# Substitutions in a minibinder against an ABM domain-containing protein

The target, an ABM domain-containing protein: MSTTTPVAVVVRVEIEQARIPTFLEVGLSVALELASQVMKIDVEGSRAEPGCLRFDLLRDSQTPNAFVFYEVYKDADAVAFHKEQPHYKSWADFKAQGGVLSQTAYKMDAIDFAV

The starting binder: QNIEEKVYEILSRTEGVIKMLLKKMGISEDDLVSILAKPFHKYHPDVSEEDLKKIVRPVLKELMQ

Predicted structure:
Amino acid sequence: MSTTTPVAVVVRVEIEQARIPTFLEVGLSVALELASQVMKIDVEGSRAEPGCLRFDLLRDSQTPNAFVFYEVYKDADAVAFHKEQPHYKSWADFKAQGGVLSQTAYKMDAIDFAV
Amino acid sequence: QNIEEKVYEILSRTEGVIKMLLKKMGISEDDLVSILAKPFHKYHPDVSEEDLKKIVRPVLKELMQ
């Protein structure tokens, strides 16, 4: 029997802010709302994966365009399965359109983990 | 600048994400209209969300042409 150590991934993303003239401050809010919807669809799809133990979407309280995905999978095979799903590919399409200014992913081993 | 012009300009600049949400990601037009009315209402509280939906929906339909 293989030892199942959960795989946690923390992904910090900064959403590209639409180029909006300064007098159209509402434009930034619209761009972030649209990005939020894309991210929520990814969350919902990922939570339905049999090997996904947790998939949270967080927003930096001090940096309005920064978000974090907190992902936990039962093993590495579950991570590979996630990357083949339509909602993962839709997130990749959003990034390819220039929706993400920057992204950093941190793969983590579970040392002391509840869930 | 009137609210109709602001809606058109902003949604035109975010057309790519709007199309992806509607065509590929399964969000309904009705849901997206409701979602988009909220940030416009936040910055234009004198226009009701219902009136903002009436402004947003035709613009979405035009962008999807």
């Amino acid at each position: 029997m293989s030892t199942t150590t959960p795989v946690a991934v923390v992904v910090r993303v900064e959403i590209e802010q639409a180029r909006i003239p300064t007098f159209l401050e509402v434009g930034l809010s619209v761009a972030l709302e649209l990005a939020s919807q894309v991210m929520k669809i990814d969350v919902e799809g990922s939570r339905a994966e049999p090997g996904c133990l947790r998939f949270d979407l967080l927003r930096d309280s001090q940096t309005p365009n920064a978000f974090v995905f907190y992902e936990v999978y039962k093993d590495a095979d579950a991570v590979a399965f996630h990357k083949e799903q339509p909602h993962y590919k839709s997130w990749a399409d959003f990034k390819a359109q220039g929706g993400v200014l920057s992204q950093t992913a941190y793969k983590m081993d579970a040392i002391d983990f509840a869930v | 600048q009137n609210i109709e012009e602001k809606v058109y300009e902003i949604l035109s600049r975010t057309e790519g994400v709007i199309k992806m949400l509607l065509k590929k990601m399964g969000i309904s037009e009705d849901d997206l209209v409701s979602i988009l009315a909220k940030p416009f209402h936040k910055y234009h509280p004198d226009v009701s969300e219902e009136d903002l939906k009436k402004i947003v929906r035709p613009v979405l339909k035009e962008l999807m042409q």

All structures and binding changes described here were computed, and none was measured.

## 1. R13W + I35Y

In the starting binder, R13 on helix 1 touched target I20, and I35 on helix 2 lay against target E33 and Q37. With R13W + I35Y, the binder was predicted to hold the target less firmly.

W13 met target P21 instead, Y35 kept the same partners, and binder I27 reached target Q37. These contacts did not clearly explain the decline. The starting design remained the current lead.

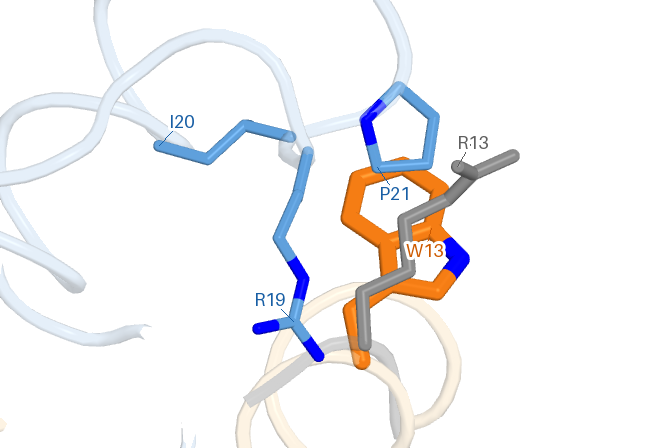
R13W, with the old side chain gray, the new one orange, and target R19, I20 and P21 blue. Dashes in these pictures mark polar contacts in a single prediction; the discussion ignores those that don't recur across predictions.

## 2. V17H + L21V + M25Y + I35S

On helix 1, binder V17, L21 and M25 together covered target L34, Q37, V38, I41, S90 and F94, while binder I35 met target E33 and Q37. Relative to the current lead, this mutant was predicted to bind far worse.

It had no reliable placement on the target. Adding polarity and shortening side chains against a largely hydrophobic surface may have undone the packing.

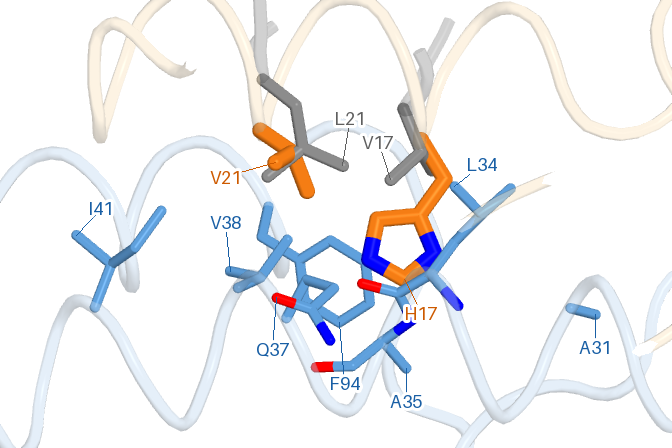
V17H + L21V, laid onto the earlier design's pose, near target L34, V38 and F94.

## 3. K6Y + Y43I

Binder K6, early in helix 1, had no consistent partner, and Y43 on helix 2 rested on target V26. Predicted binding was greatly diminished by K6Y + Y43I.

Y6 reached target F23 and V26, and I43 met target E25 and V26, but binder V17 lost target L34. New packing at one end may have pulled helix 1 away from the central hydrophobic patch.

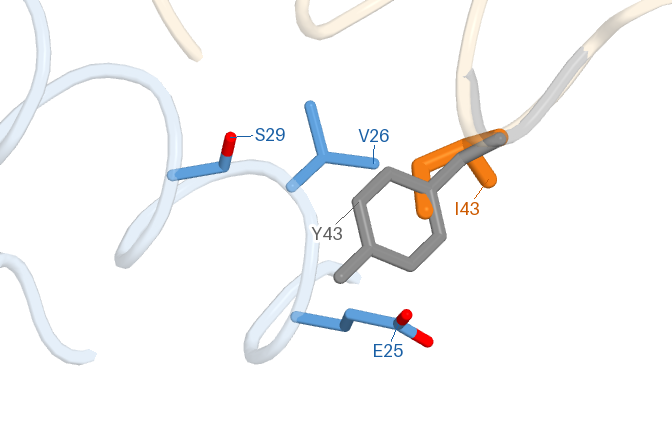
Y43I beside target E25, V26 and S29.

## 4. P39T + Y43H

On helix 2, binder P39 sat against target S29 and V30, and Y43 against target V26. With P39T + Y43H, the modelled binder held the target more firmly, and this mutant became the current lead.

T39 kept proline's partners. H43 touched target E25, V26 and S29, forming a hydrogen bond to the serine. That bond may have helped, as may a less constrained backbone without proline, but the two effects were not separated.

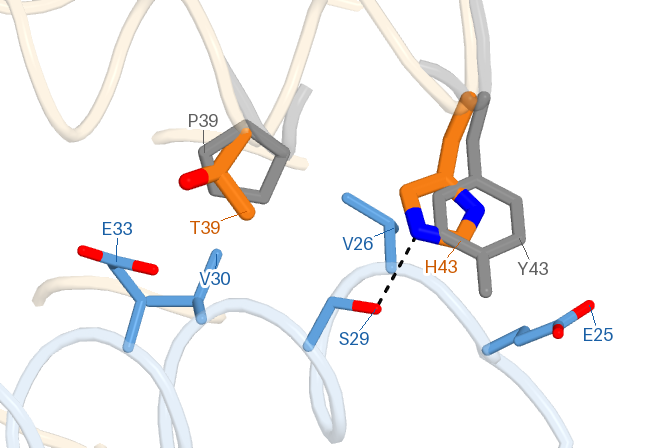
P39T + Y43H with target E25, V26, S29, V30 and E33.

## 5. K6L + R13F + V17M + M20A

In the current lead, K6 grazed target L24 and R13 touched target P21. V17 met target L34 and F94, with a backbone hydrogen bond to target Q97, and M20 covered target D93 and F94. The mutant was expected to bind far worse than that lead.

No dependable bound arrangement emerged. Alanine was plausibly too short to cover target F94, though any of the substitutions could have contributed.

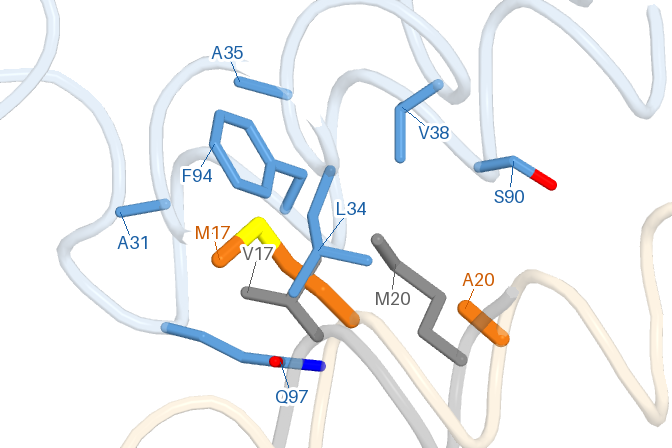
V17M + M20A near target L34, V38, F94 and Q97.

## 6. E9T + M25I + L32Y + T39E

Binder E9 brushed target P21 and L24, and L32 brushed target L34. M25 lay against target V38, I41 and S90, and T39 against target S29 and V30. Computed binding was sharply diminished by these substitutions.

The mutant's position was uncertain. Branched isoleucine may have lacked methionine's reach, and glutamate may have been repelled by nearby target E33.

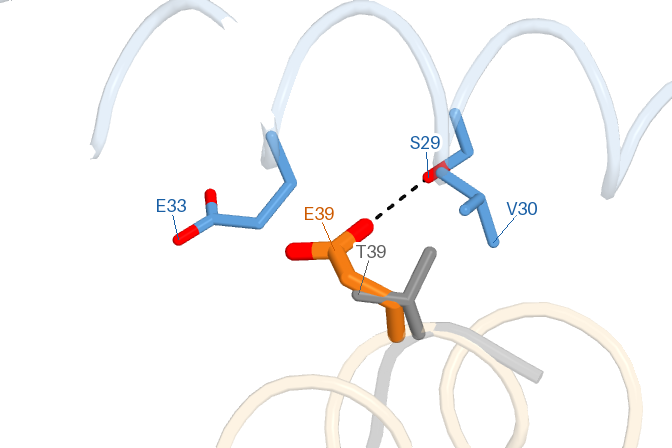
T39E beside target S29, V30 and E33.

## 7. T14N + L36P

Binder T14 on helix 1 and L36 on helix 2 both touched target L34. With T14N + L36P, the binder was predicted to hold the target much less firmly.

N14 met target A31 and L34, while P36 only skimmed target V30. Binder E9 and I10 gained target F23, and R13 moved from target P21 to I20. Proline cannot donate a backbone hydrogen bond, so it may have distorted helix 2 and shifted the interface.

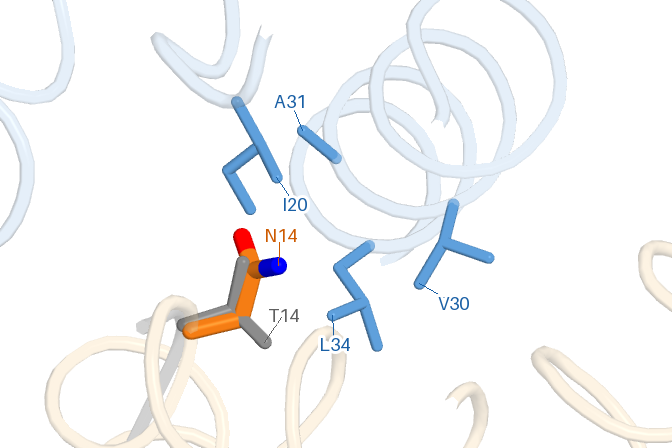
T14N with target I20, V30, A31 and L34.

## 8. R13E + G16A + L32F + L36S

Binder R13 rested on target P21 and L36 on target L34, while G16 and L32 made glancing contact with target Q97 and L34, respectively. Relative to the current lead, the prediction was for far worse binding.

The complex could not be modelled with confidence. Reversing the charge at position 13 and replacing a hydrophobic leucine with small, polar serine were both plausible costs.

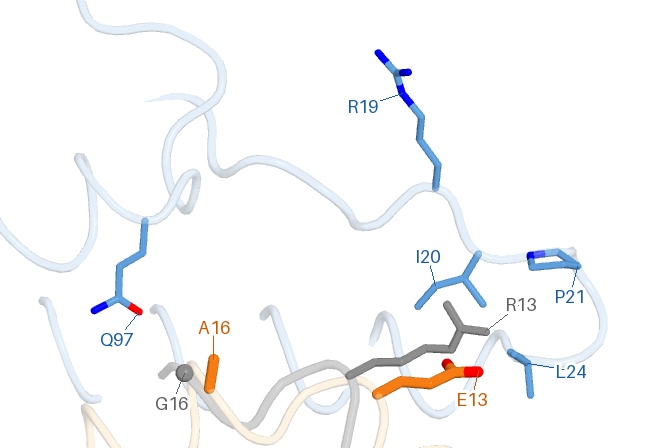
R13E + G16A near target R19, I20, P21 and Q97.

## 9. R13Y + M25Y

Binder R13 touched target P21 in a loop, and M25 met target V38, I41 and S90. Modelled binding was greatly diminished by the two tyrosines.

Y13 lay on target R19 and hydrogen-bonded to its backbone. Y25 kept methionine's partners and bonded to the backbone of target S90. However, binder V17 lost its bond to target Q97, and M20 lost target D93. Accommodating the rigid rings may have cost more than the new bonds returned.

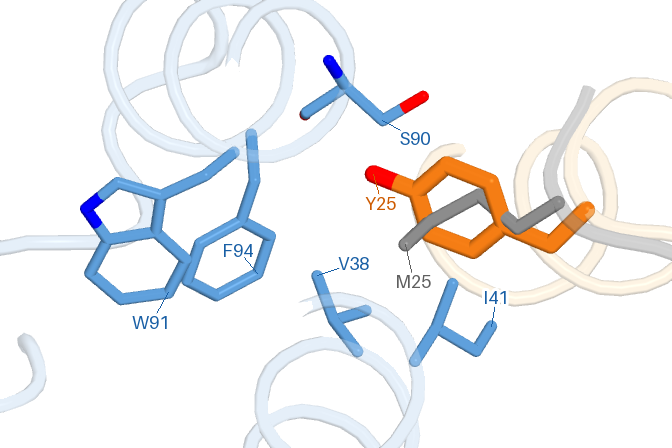
M25Y among target V38, I41, S90, W91 and F94.

## 10. V17L + I18N + K24D + L36S

Binder V17, I18 and L36 surrounded target L34, and K24 on helix 1 formed a salt bridge with target D93. With these substitutions, the modelled binder held the target far less firmly.

L17 still touched target L34 and F94 but lacked the backbone bond to target Q97. N18 and S36 scarcely reached target L34, and D24 had no lasting partner. Stripping hydrophobic cover from that leucine probably contributed.

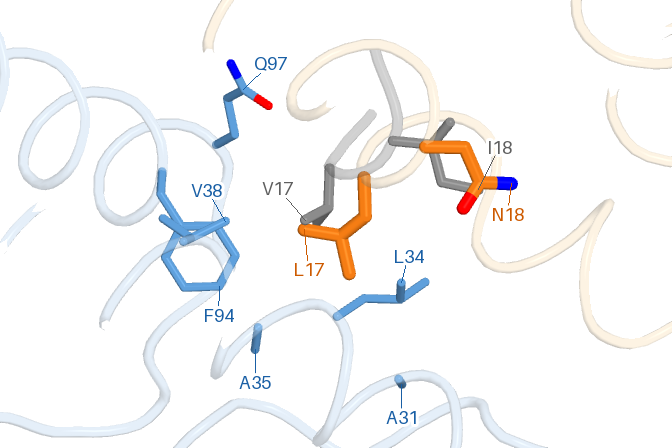
V17L + I18N around target L34, V38, F94 and Q97.

## 11. I10D + R13E + M20F + L36A

Binder I10 on helix 1 nestled against target V26, G27 and V30. R13 met target P21, M20 met target D93 and F94, and L36 met target L34. Relative to the current lead, this mutant was expected to bind far worse.

No trustworthy binding geometry was found. Burying a charged aspartate against valines would be costly, although the other substitutions offered competing explanations.

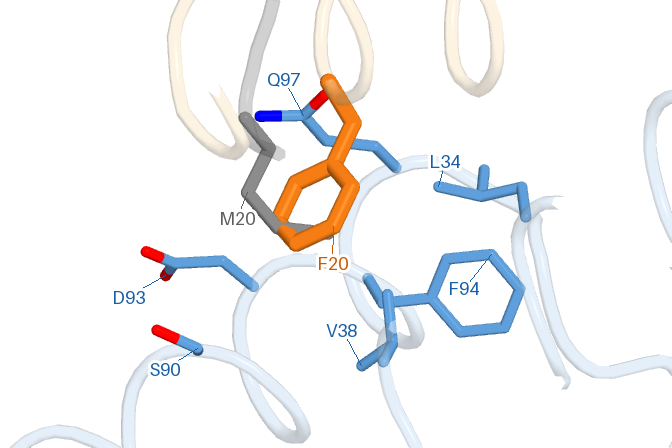
M20F near target V38, D93, F94 and Q97.

## 12. R13G + V17I + K24R + H43Y

Binder R13 touched target P21, V17 and H43 hydrogen-bonded to target Q97 and S29, respectively, and K24 paired with target D93. Predicted binding was diminished by this set, so the current lead still carried only P39T + Y43H.

R24 preserved the salt bridge, and I17 and Y43 preserved the packing, but both hydrogen bonds disappeared. G13 merely grazed target R19. The missing bonds and reduced loop contact may each have mattered.

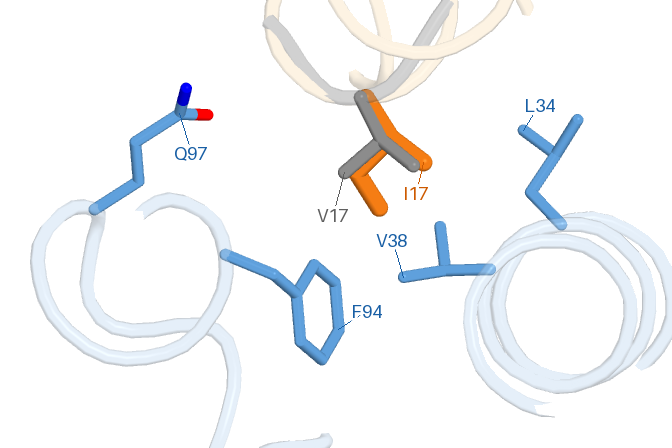
V17I beside target L34, V38, F94 and Q97.

## 13. K19E + M20L + K24N + I35L

Binder K19 on helix 1 had no regular partner. M20 touched target D93 and F94, K24 paired with target D93, and I35 met target E33 and Q37. With these substitutions, the binder was predicted to hold the target more firmly, and all four were carried forward.

E19 stayed off the interface, L20 touched only target F94, and N24 just brushed target S90 and D93. L35 kept isoleucine's partners, while binder I27, in a loop, gained target Q37. The salt bridge was apparently dispensable here. The leucines may have fitted better, but the contacts did not settle the cause.

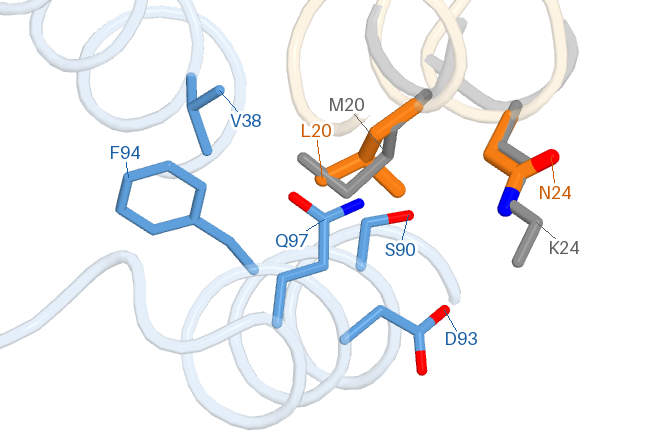
M20L + K24N with target S90, D93, F94 and Q97.

## 14. L20I + N24E + L36V + V56I

Binder L20 lay on target F94, N24 lightly touched target S90 and D93, and L36 met target L34. V56 on helix 3 had no consistent contact. Relative to the current lead, this mutant was predicted to bind better, and it took over as lead.

I20 spanned target D93, F94 and Q97, and V36 moved onto target V30. E24 hydrogen-bonded to target S90 while lying against the similarly charged target D93. Broader packing and the new bond may have outweighed that repulsion.

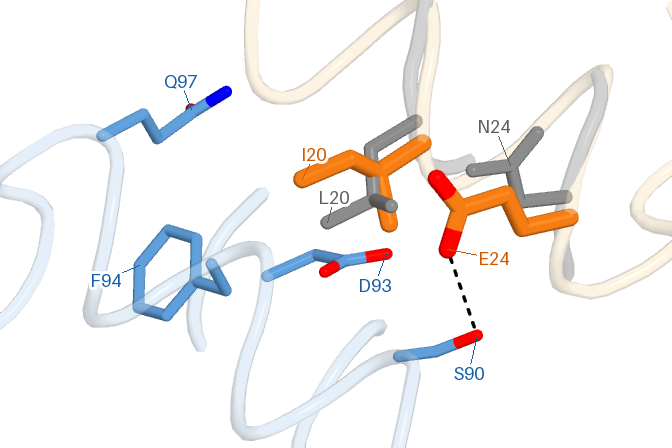
L20I + N24E against target S90, D93, F94 and Q97.

## 15. E9M + R13M + I18V + F40L

Binder R13 now hydrogen-bonded to the backbone of target R19 and lay across target I20 and P21. E9 touched target L24, I18 touched target L34, and F40 on helix 2 covered target V26 and V30. Computed binding was diminished by these substitutions.

M9 added target F23, and M13 added target L24 but lost the hydrogen bond. V18 hardly reached target L34, while L40 kept phenylalanine's partners. Binder K6 and H43 lost target L24 and E25, respectively. The added hydrophobic contact seemingly failed to repay these losses.

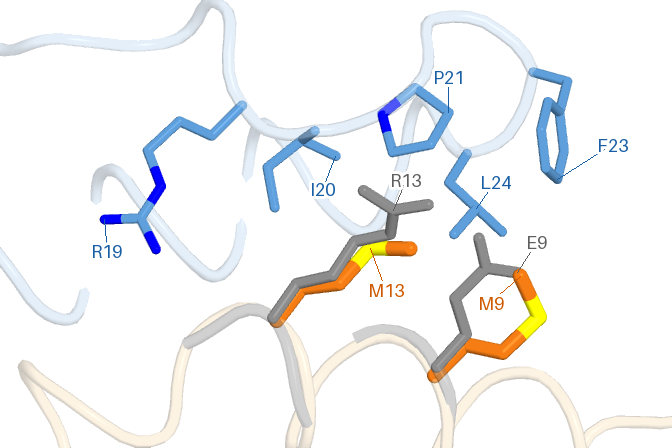
E9M + R13M near target R19, I20, P21, F23 and L24.

## 16. I20A + E24K + M25Q + L35F

Binder I20 covered target D93, F94 and Q97, and E24 bonded to target S90. M25 met target V38, I41 and S90, and L35 met target E33 and Q37. With these substitutions, the modelled binder held the target much less firmly.

It could not be placed reliably. Lysine had occupied position 24 in earlier leads, so lost hydrophobic packing at 20 and 25, or extra bulk at 35, seemed likelier causes.

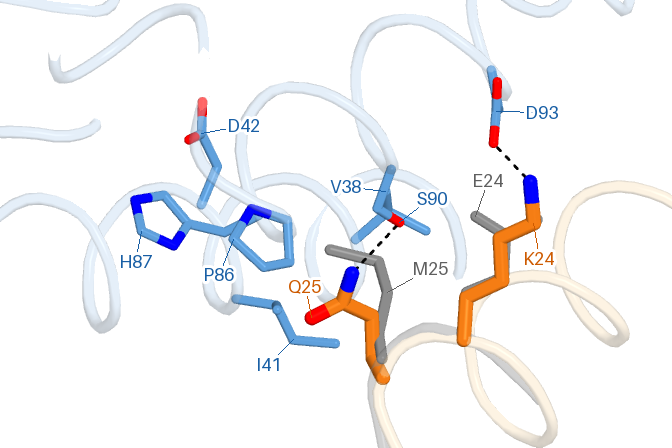
E24K + M25Q near target V38, I41, S90 and D93.

## The resulting design and what the target favors

Mutant 14 was the best design, with far better predicted binding than the start. It carried K19E + M20I + K24E + I35L + L36V + P39T + Y43H + V56I.

Its sequence: QNIEEKVYEILSRTEGVIEILLKEMGISEDDLVSLVAKTFHKHHPDVSEEDLKKIIRPVLKELMQ

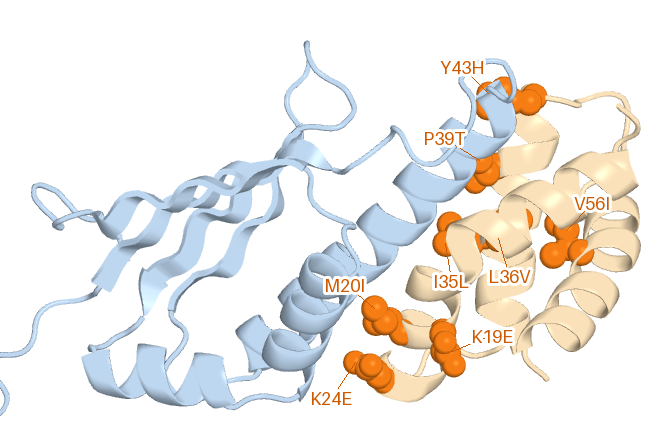
The whole final complex, with the target pale blue, the binder pale orange, and side chains that differ from the start as orange spheres.

Every mutant combined substitutions, so preferences at single positions remain inferences. The predictions favor a continuous hydrophobic face: binder I10, V36 and F40 over the target's V26 and V30 patch, and binder V17, I18, I20, L21 and M25 over target L34, V38, I41 and F94. Medium-sized aliphatic side chains appear to suit binder positions 20, 35 and 36, and flexible methionine suits 25.

Around that face, the predictions favor hydrogen bonds from binder R13 to the backbone of target R19, from H43 to target S29, from E24 to target S90, and from the backbone at G16 and V17 to target Q97. They disfavor combinations that replace binder R13 or M25, shrink position 20 to alanine, put polar residues at 10, 17, 18 or 36, or introduce proline at 36. Above all, they favor keeping the central hydrophobic packing over adding contacts at its expense.